# Substitutions in a minibinder against ribokinase

The target is ribokinase, the enzyme that phosphorylates ribose.

Target sequence: MGKIIVIGSASIDLVVKTDILPEAGETVMGTSFFTNPGGKGANQAVAAARLSNEVYMIGAVGDDAYGKQILENLKDNHVDTTYMDIIDNEKSGTAHITLFEDDNRIIVVPAANNYITPDIVLPKLENFGEDDIILLQHEILEATVQSVVTYAAKHGIKVILNPAPYRELDKEVIEKVTWITPNESESELLFDHQVEQALKAYPRKLIITQGAKGALFYSDTQQLIEGYKKEVIDTTGAGDTFNGALAVALIENKSLEDAVNFANLAGSFSVTGLGAQGAMPYRKDLE

The site is mostly loop, taking in target residues H138 to L141, P165 to E168, D192 and H193. Beside these lie a helical stretch carrying S185, E186, E188 and L189, and a strand carrying V108. The binder is a 63-residue helical minibinder that faces the site with its second and third helices.

Starting binder: NRKLYREARRVFRRLLRKYKEVAEDEGEYERFARFMREAFNSYAYWGDYEGLIKHLRRKIERL

Folding the sequences together gives this model.
Amino acid sequence: MGKIIVIGSASIDLVVKTDILPEAGETVMGTSFFTNPGGKGANQAVAAARLSNEVYMIGAVGDDAYGKQILENLKDNHVDTTYMDIIDNEKSGTAHITLFEDDNRIIVVPAANNYITPDIVLPKLENFGEDDIILLQHEILEATVQSVVTYAAKHGIKVILNPAPYRELDKEVIEKVTWITPNESESELLFDHQVEQALKAYPRKLIITQGAKGALFYSDTQQLIEGYKKEVIDTTGAGDTFNGALAVALIENKSLEDAVNFANLAGSFSVTGLGAQGAMPYRKDLE
Amino acid sequence: NRKLYREARRVFRRLLRKYKEVAEDEGEYERFARFMREAFNSYAYWGDYEGLIKHLRRKIERL
């Protein structure tokens, strides 16, 4: 059975709750502070590793305390960190989140994640082959995503691209990946609002997630694979859980229909707890 | 990028105001607002405020 290689970002979310949002030059007291592990790459690696045995991550952290914390969390969740880099004299990625009323404000500092370059990543891919699946997101350099996709196509390695957050993609990249998993907003942007045409143009490759409604793709007809209802506590990380679980189902040679159903189920469990990783299911939770 | 960011915010607020006038109910408005906020944040993540402004203006024109 093949390996899953997640190539992507890792970070720490620094969360401050406050009842008063300060203006310039002001100091206010917050009500609480906590940290969560973050980054779409790390989240998807953890999601996959809770459901499968052979999950690797390629990524980068700083040589700081957060870098150690990120690596420990990955290892504790059975992600193989052999190909993670520690970048000397650099900080780990962070997201600075202020929670105020019904809103949040986020400042992202990619830091060490900017060192996930083609030169660092491509040599590591020599350790993987046709039985394996690469899982990518859009929180690393565009050049790295393009280089990985080109390499994978040349060597027959299957690729899931989660194009989140949105950025413009060359049509060639879409043609070279095996599966692409935008949400509704990302699909509208990627395909210039011609989403139904795109589904027909990319049958059994374009998979559009629709939150609790499930996910859809085109085969002979447009097929909606319905989601699962759960009591929602926090939807953060549901998309990452979907993609990690999708990779697991596909490496197990499930049909696309069954793989998307499995990913829907896993995603539904993830929303029953706080934080992106907190309620990510283990396989026993799904059985 | 500060000037473009401020312009994008102004156009975003205008879009939401105009959509509120045509939305069938509060639920439809809230889903649209969430959808557009996700788009805003994706463009902002990559610093593409020119693309964001163009996208938001197209949405206003199609109302």

Each design alters the working design, the best one so far, and is compared with it. All structures here are computed models, so every effect on binding is a prediction rather than a measurement.

## Design 1: E38I+A39W

Both positions lie on binder helix 2, where E38 grazes target N183 and S185, and A39 grazes S185 and L189. The pair is predicted to be very harmful, and the starting design stays. The binder no longer has a convincing placement. Tryptophan may be too big for the alanine's space, but the two substitutions cannot be judged separately.

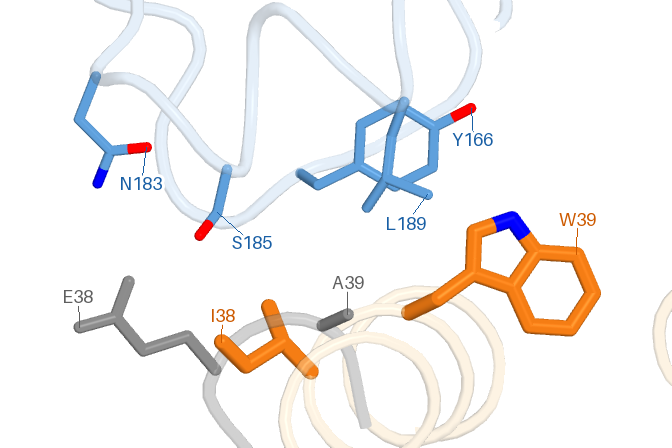
E38I+A39W near target Y166, N183, S185 and L189, with old side chains gray, new ones orange and target residues blue. Dashes in these pictures mark polar contacts in a single prediction; the discussion ignores those that don't recur across predictions.

## Design 2: W46Q

W46, further along helix 2, rests against target H138, E139 and R167. Replacing it with glutamine is predicted to be harmless, with no real gain either, and W46 stays. Q46 hydrogen-bonds to the H138 backbone and to R167, against which it also lies, while binder F35 picks up target H193. Polar contacts seem able to make up for the lost ring.

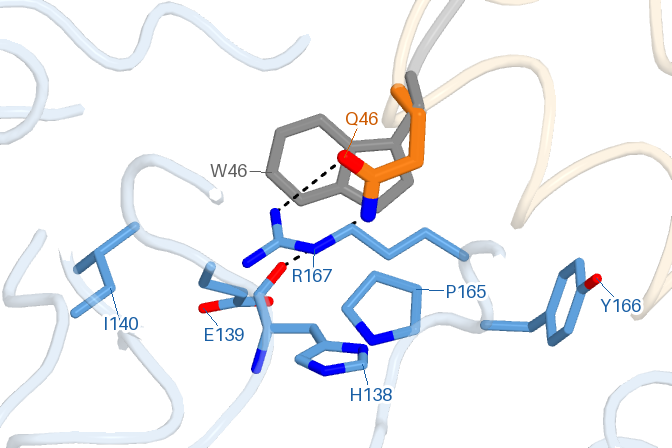
W46Q with target H138 to I140 and P165 to R167.

## Design 3: Y45R

The neighboring Y45 lies across target E139 and P165. Arginine here is predicted to be harmful and is dropped. The model cannot place this binder reliably. A positive charge might seem a good partner for E139, but a flexible chain is probably a poor replacement for a flat ring against proline.

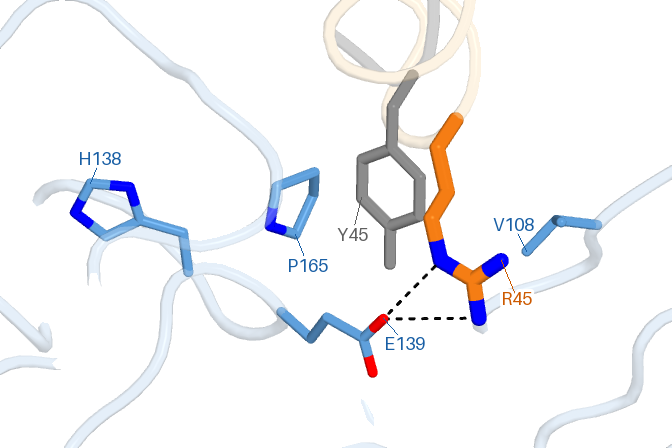
Y45R with target V108, H138, E139 and P165.

## Design 4: R62E

R62, near the end of binder helix 3, only brushes target H193. Reversing its charge is neutral in the prediction, and the working design is unchanged. E62 finds no lasting partner, which suggests that this position contributes little.

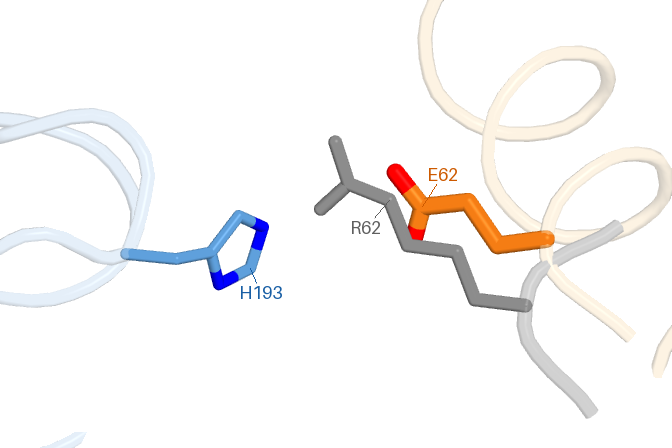
R62E beside target H193.

## Design 5: S42G

S42 on helix 2 sits against target Y166 and hydrogen-bonds to its backbone. Glycine is predicted to be helpful, and S42G enters the working design.

G42 itself makes only slight contact with P165 and Y166, but the interface shifts around it. Binder W46 trades its packing against H138 for a hydrogen bond to that residue's backbone, and now reaches target I140 and L141. On helix 3, H55 loses target L189 and R58 loses its salt bridge to D192. Glycine usually costs a helix some stability, but here the missing side chain may let helix 2 settle more snugly against the loops.

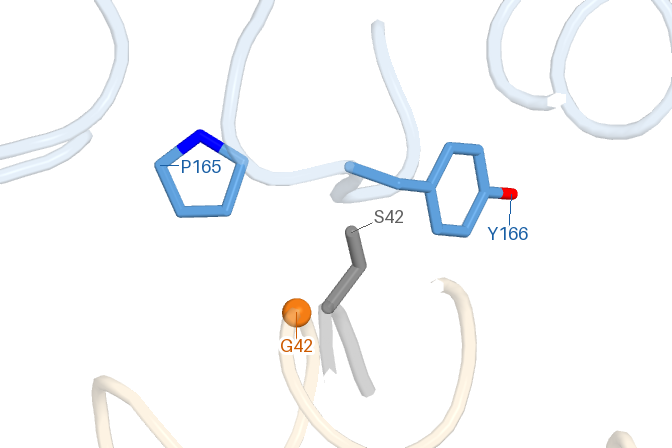
S42G opposite target P165 and Y166.

## Design 6: E38T+K59Y

In the working design, E38 hydrogen-bonds to target S185, and K59 on helix 3 to target H193. Together the substitutions are predicted to be helpful, and both are carried forward.

T38 nestles against S185 and L189, while Y59 keeps a hydrogen bond to H193 and adds packing against it. Binder F35 also gains contact with L189 and H193. Threonine removes a negative charge near an acidic target helix, and tyrosine offers histidine both a ring and a hydroxyl. Either or both could account for the gain.

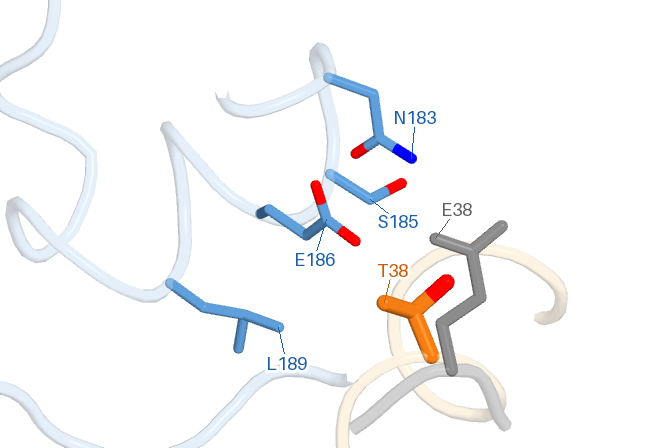
E38T with target N183, S185, E186 and L189.

## Design 7: F35H+R62Y

F35 on helix 2 now lies against target S185, E188, L189 and H193, and R62 forms a salt bridge with D192. The prediction is that this pair is harmless but no improvement, so neither is kept. H35 hydrogen-bonds to S185 and stays against S185 and E188, but gives up L189 and H193. Y62 has no stable contact. The new hydrogen bond may offset the losses, although a paired change leaves that uncertain.

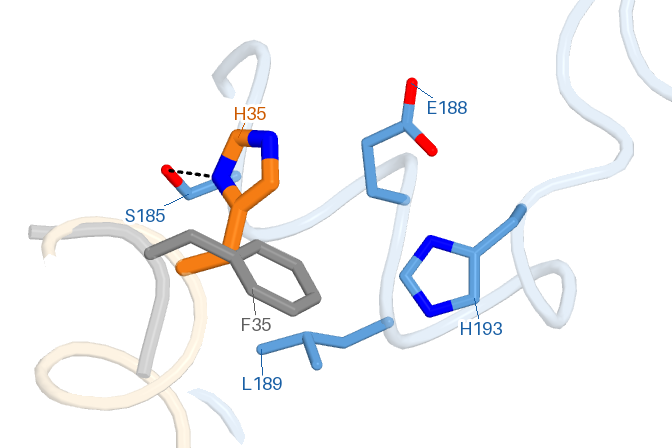
F35H with target S185, E188, L189 and H193.

## Design 8: Y59L

Y59 leans on target H193 and hydrogen-bonds to it. Leucine is predicted to be harmful, so the tyrosine remains. L59 hardly reaches the histidine and cannot form a side-chain hydrogen bond. Hydrophobicity alone appears insufficient here, and tyrosine's reach and hydroxyl probably both count.

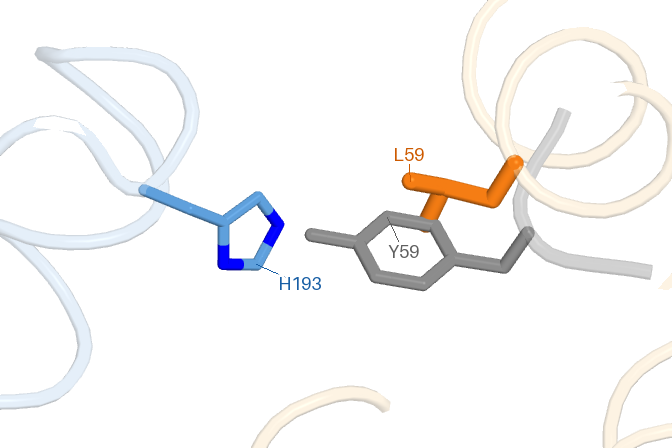
Y59L beside target H193.

## Design 9: G42R

G42 sits just within reach of target P165 and Y166. Putting arginine there is predicted to be very harmful, and glycine stays. No dependable bound arrangement emerges. Since even serine fares worse than glycine, the likely trouble is that a long side chain has no room between the helix and this loop.

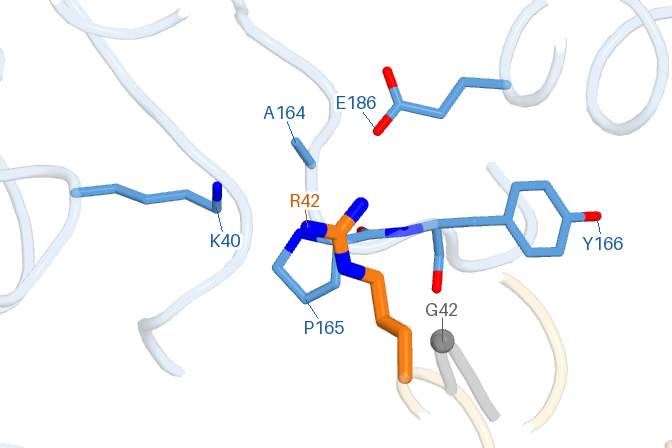
G42R laid onto the earlier design's pose, with target K40, A164, P165, Y166 and E186.

## Design 10: R62Q

This substitution replaces the arginine that pairs with target D192. Glutamine comes out as harmless in the prediction, leaving the working design as it is. Q62 holds no steady contact, so the salt bridge is lost at no evident cost. Such pairs are often worth little at the edge of an interface, where water competes for both charges.

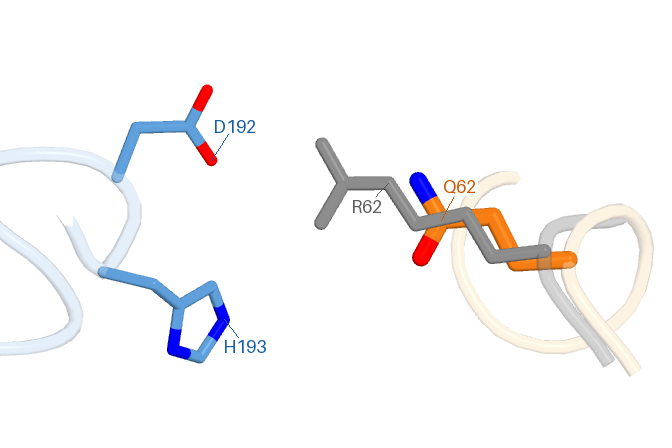
R62Q with target D192 and H193.

## Design 11: Y45K

In the current working design, Y45 covers target V108 as well as E139 and P165. Lysine is predicted to be very harmful and is discarded. The binder's position on the target becomes uncertain. Like arginine, lysine offers a charge for E139 but presumably cannot cover the nonpolar valine and proline as a ring does.

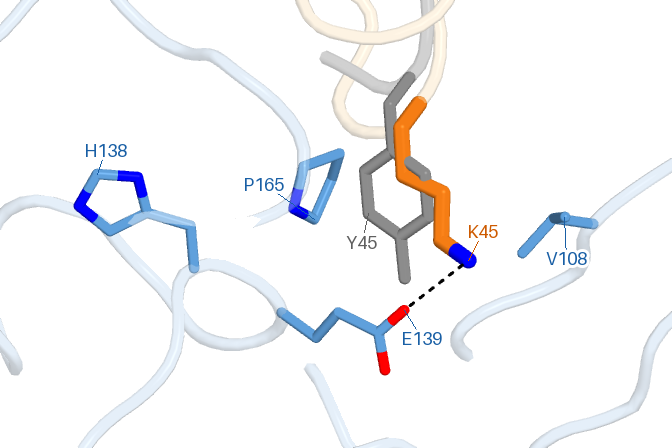
Y45K with target V108, H138, E139 and P165.

## Design 12: Y45Q

Here an uncharged amide replaces the ring that spans target V108, E139 and P165. The predicted effect is very harmful, and Y45 is retained. Q45 keeps only the contact with P165. Positive charge therefore cannot be the whole problem at this position, and the loss of the broad aromatic face is the likelier common cause.

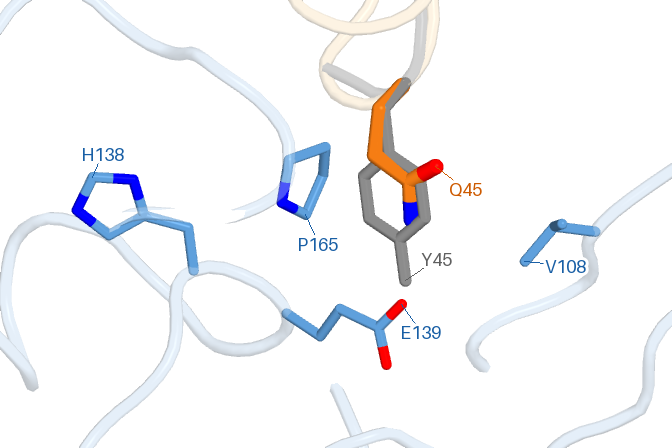
Y45Q with target V108, H138, E139 and P165.

## Design 13: G42E+R58K

G42 lightly touches target P165 and Y166, and R58 on helix 3 just reaches target D192. This combination is predicted to be very harmful, and neither substitution is kept. The model finds no trustworthy pose. Crowding by glutamate would fit the other results at position 42, and R58K is the milder change, but their effects are not separated here.

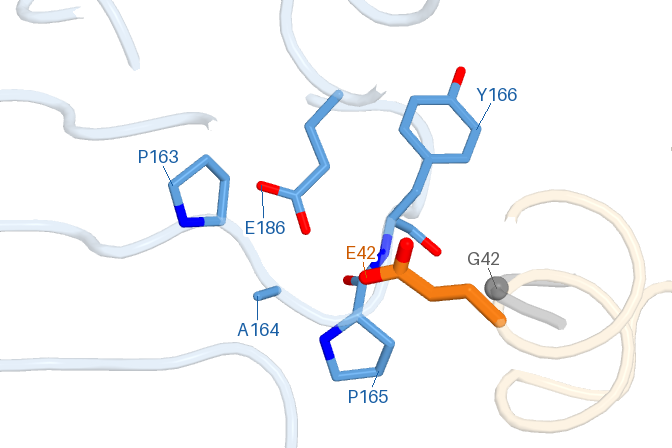
G42E laid onto the earlier design's pose, with target P163 to Y166 and E186.

## Design 14: Y45R

Arginine is tried again, now in a binder carrying E38T+S42G+K59Y, where Y45 lies over target V108, E139 and P165. In this setting it is predicted to be very harmful, and the tyrosine stays. R45 merely skims V108, P110, E139 and P165, forming no salt bridge. It has the length to reach the patch but apparently not the shape to fit it.

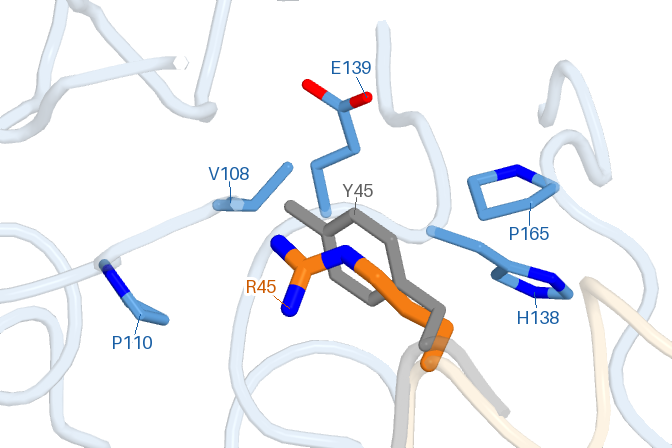
Y45R with target V108, P110, H138, E139 and P165.

## Design 15: T38H

T38 is tucked against target S185 and L189. The prediction marks histidine as harmful, so threonine is kept. H38 still touches S185 and gains both packing and a hydrogen bond with E186, but it leaves L189. The new polar contact does not seem to repay the lost fit of a compact side chain against the leucine.

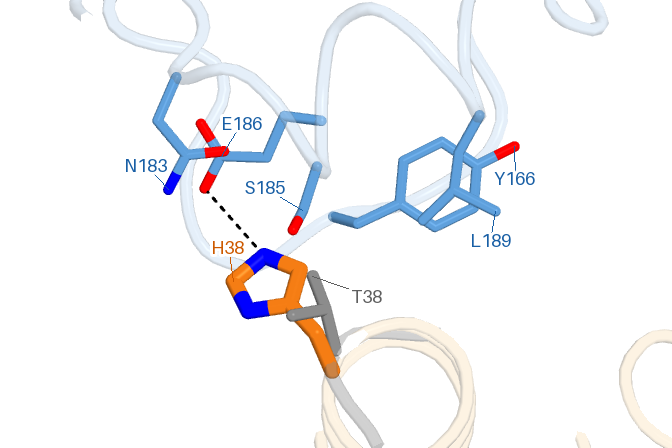
T38H with target Y166, N183, S185, E186 and L189.

## Design 16: F35I

F35 contacts target S185, E188, L189 and H193. Isoleucine is predicted to be very helpful, and F35I joins the working design. I35 touches the same residues, so the contacts alone do not explain the gain. A smaller, branched side chain may fit this surface more closely than the ring of either phenylalanine or histidine.

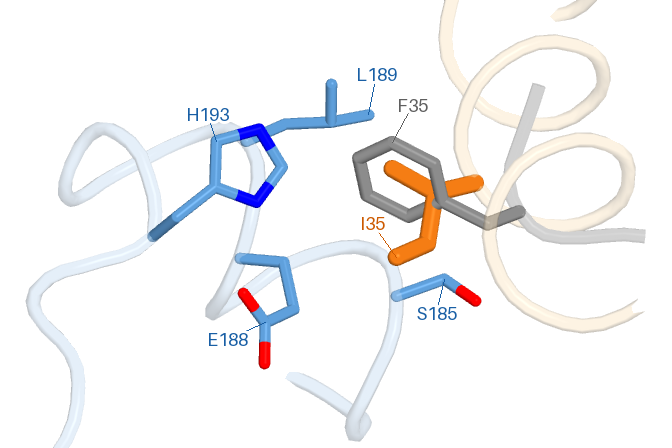
F35I with target S185, E188, L189 and H193.

## Design 17: G42S+Y45K

G42 is in glancing contact with target P165 and Y166, while Y45 rests on V108, E139 and P165. Changing both is predicted to be very harmful, and the working design stands.

S42 lies against P165 and Y166 and recovers its hydrogen bond to the Y166 backbone. K45 touches V108 and E139 and forms a salt bridge with the latter, but loses P165, and binder W46 loses target L141. Serine and lysine have each fared worse in separate comparisons, so both probably contribute despite the added polar bonds.

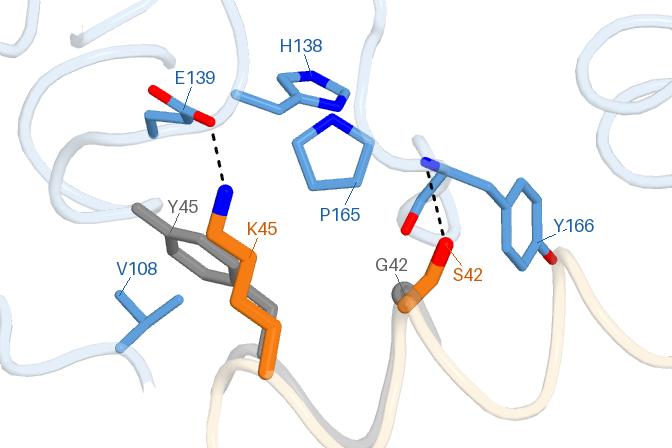
G42S+Y45K with target V108, H138, E139, P165 and Y166.

## The best design

The best design overall is design 16, which carries F35I+E38T+S42G+K59Y. It is predicted to be a large improvement on the start, and its interface is modeled with confidence.

Final binder: NRKLYREARRVFRRLLRKYKEVAEDEGEYERFARIMRTAFNGYAYWGDYEGLIKHLRRYIERL

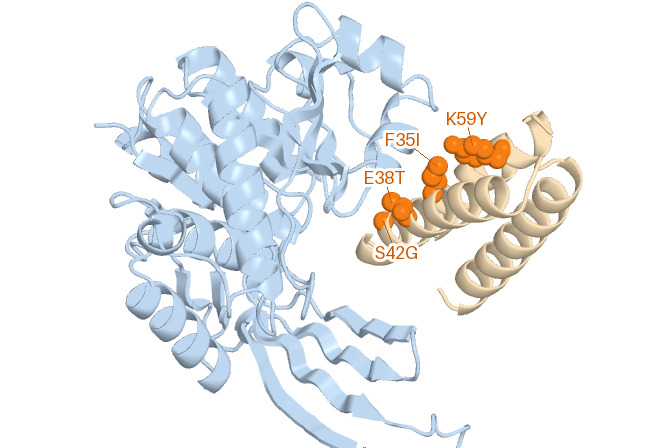
The final complex, with the target pale blue, the binder pale orange and the side chains that differ from the start as orange spheres.

## What this target wants from a binder

The predictions favor an interface carried mainly by helix 2. At one end, binder I35, T38 and A39 gather around target L189, and compact side chains suit this region: isoleucine over phenylalanine at 35, and threonine over histidine at 38. In the middle, glycine is preferred at 42, opposite target P165 and Y166. At the other end, position 45 calls for tyrosine across target V108, E139 and P165. W46 hydrogen-bonds to the H138 backbone and lies against E139, I140 and L141, although glutamine does about as well in the starting binder.

On helix 3, tyrosine is favored over leucine at 59, where it both touches and hydrogen-bonds to target H193. Position 62 is tolerant, and its salt bridge to D192 appears dispensable. The final model also pairs binder R31 with target E188, and has binder Y43 resting on Y166 and hydrogen-bonding to E168, but neither position is tested.

The predictions argue against long side chains at 42, flexible polar or charged ones at 45 and, less certainly, added bulk at 38 and 39. Although the site is rich in acidic residues, the models generally favor a close fit over an extra hydrogen bond or salt bridge.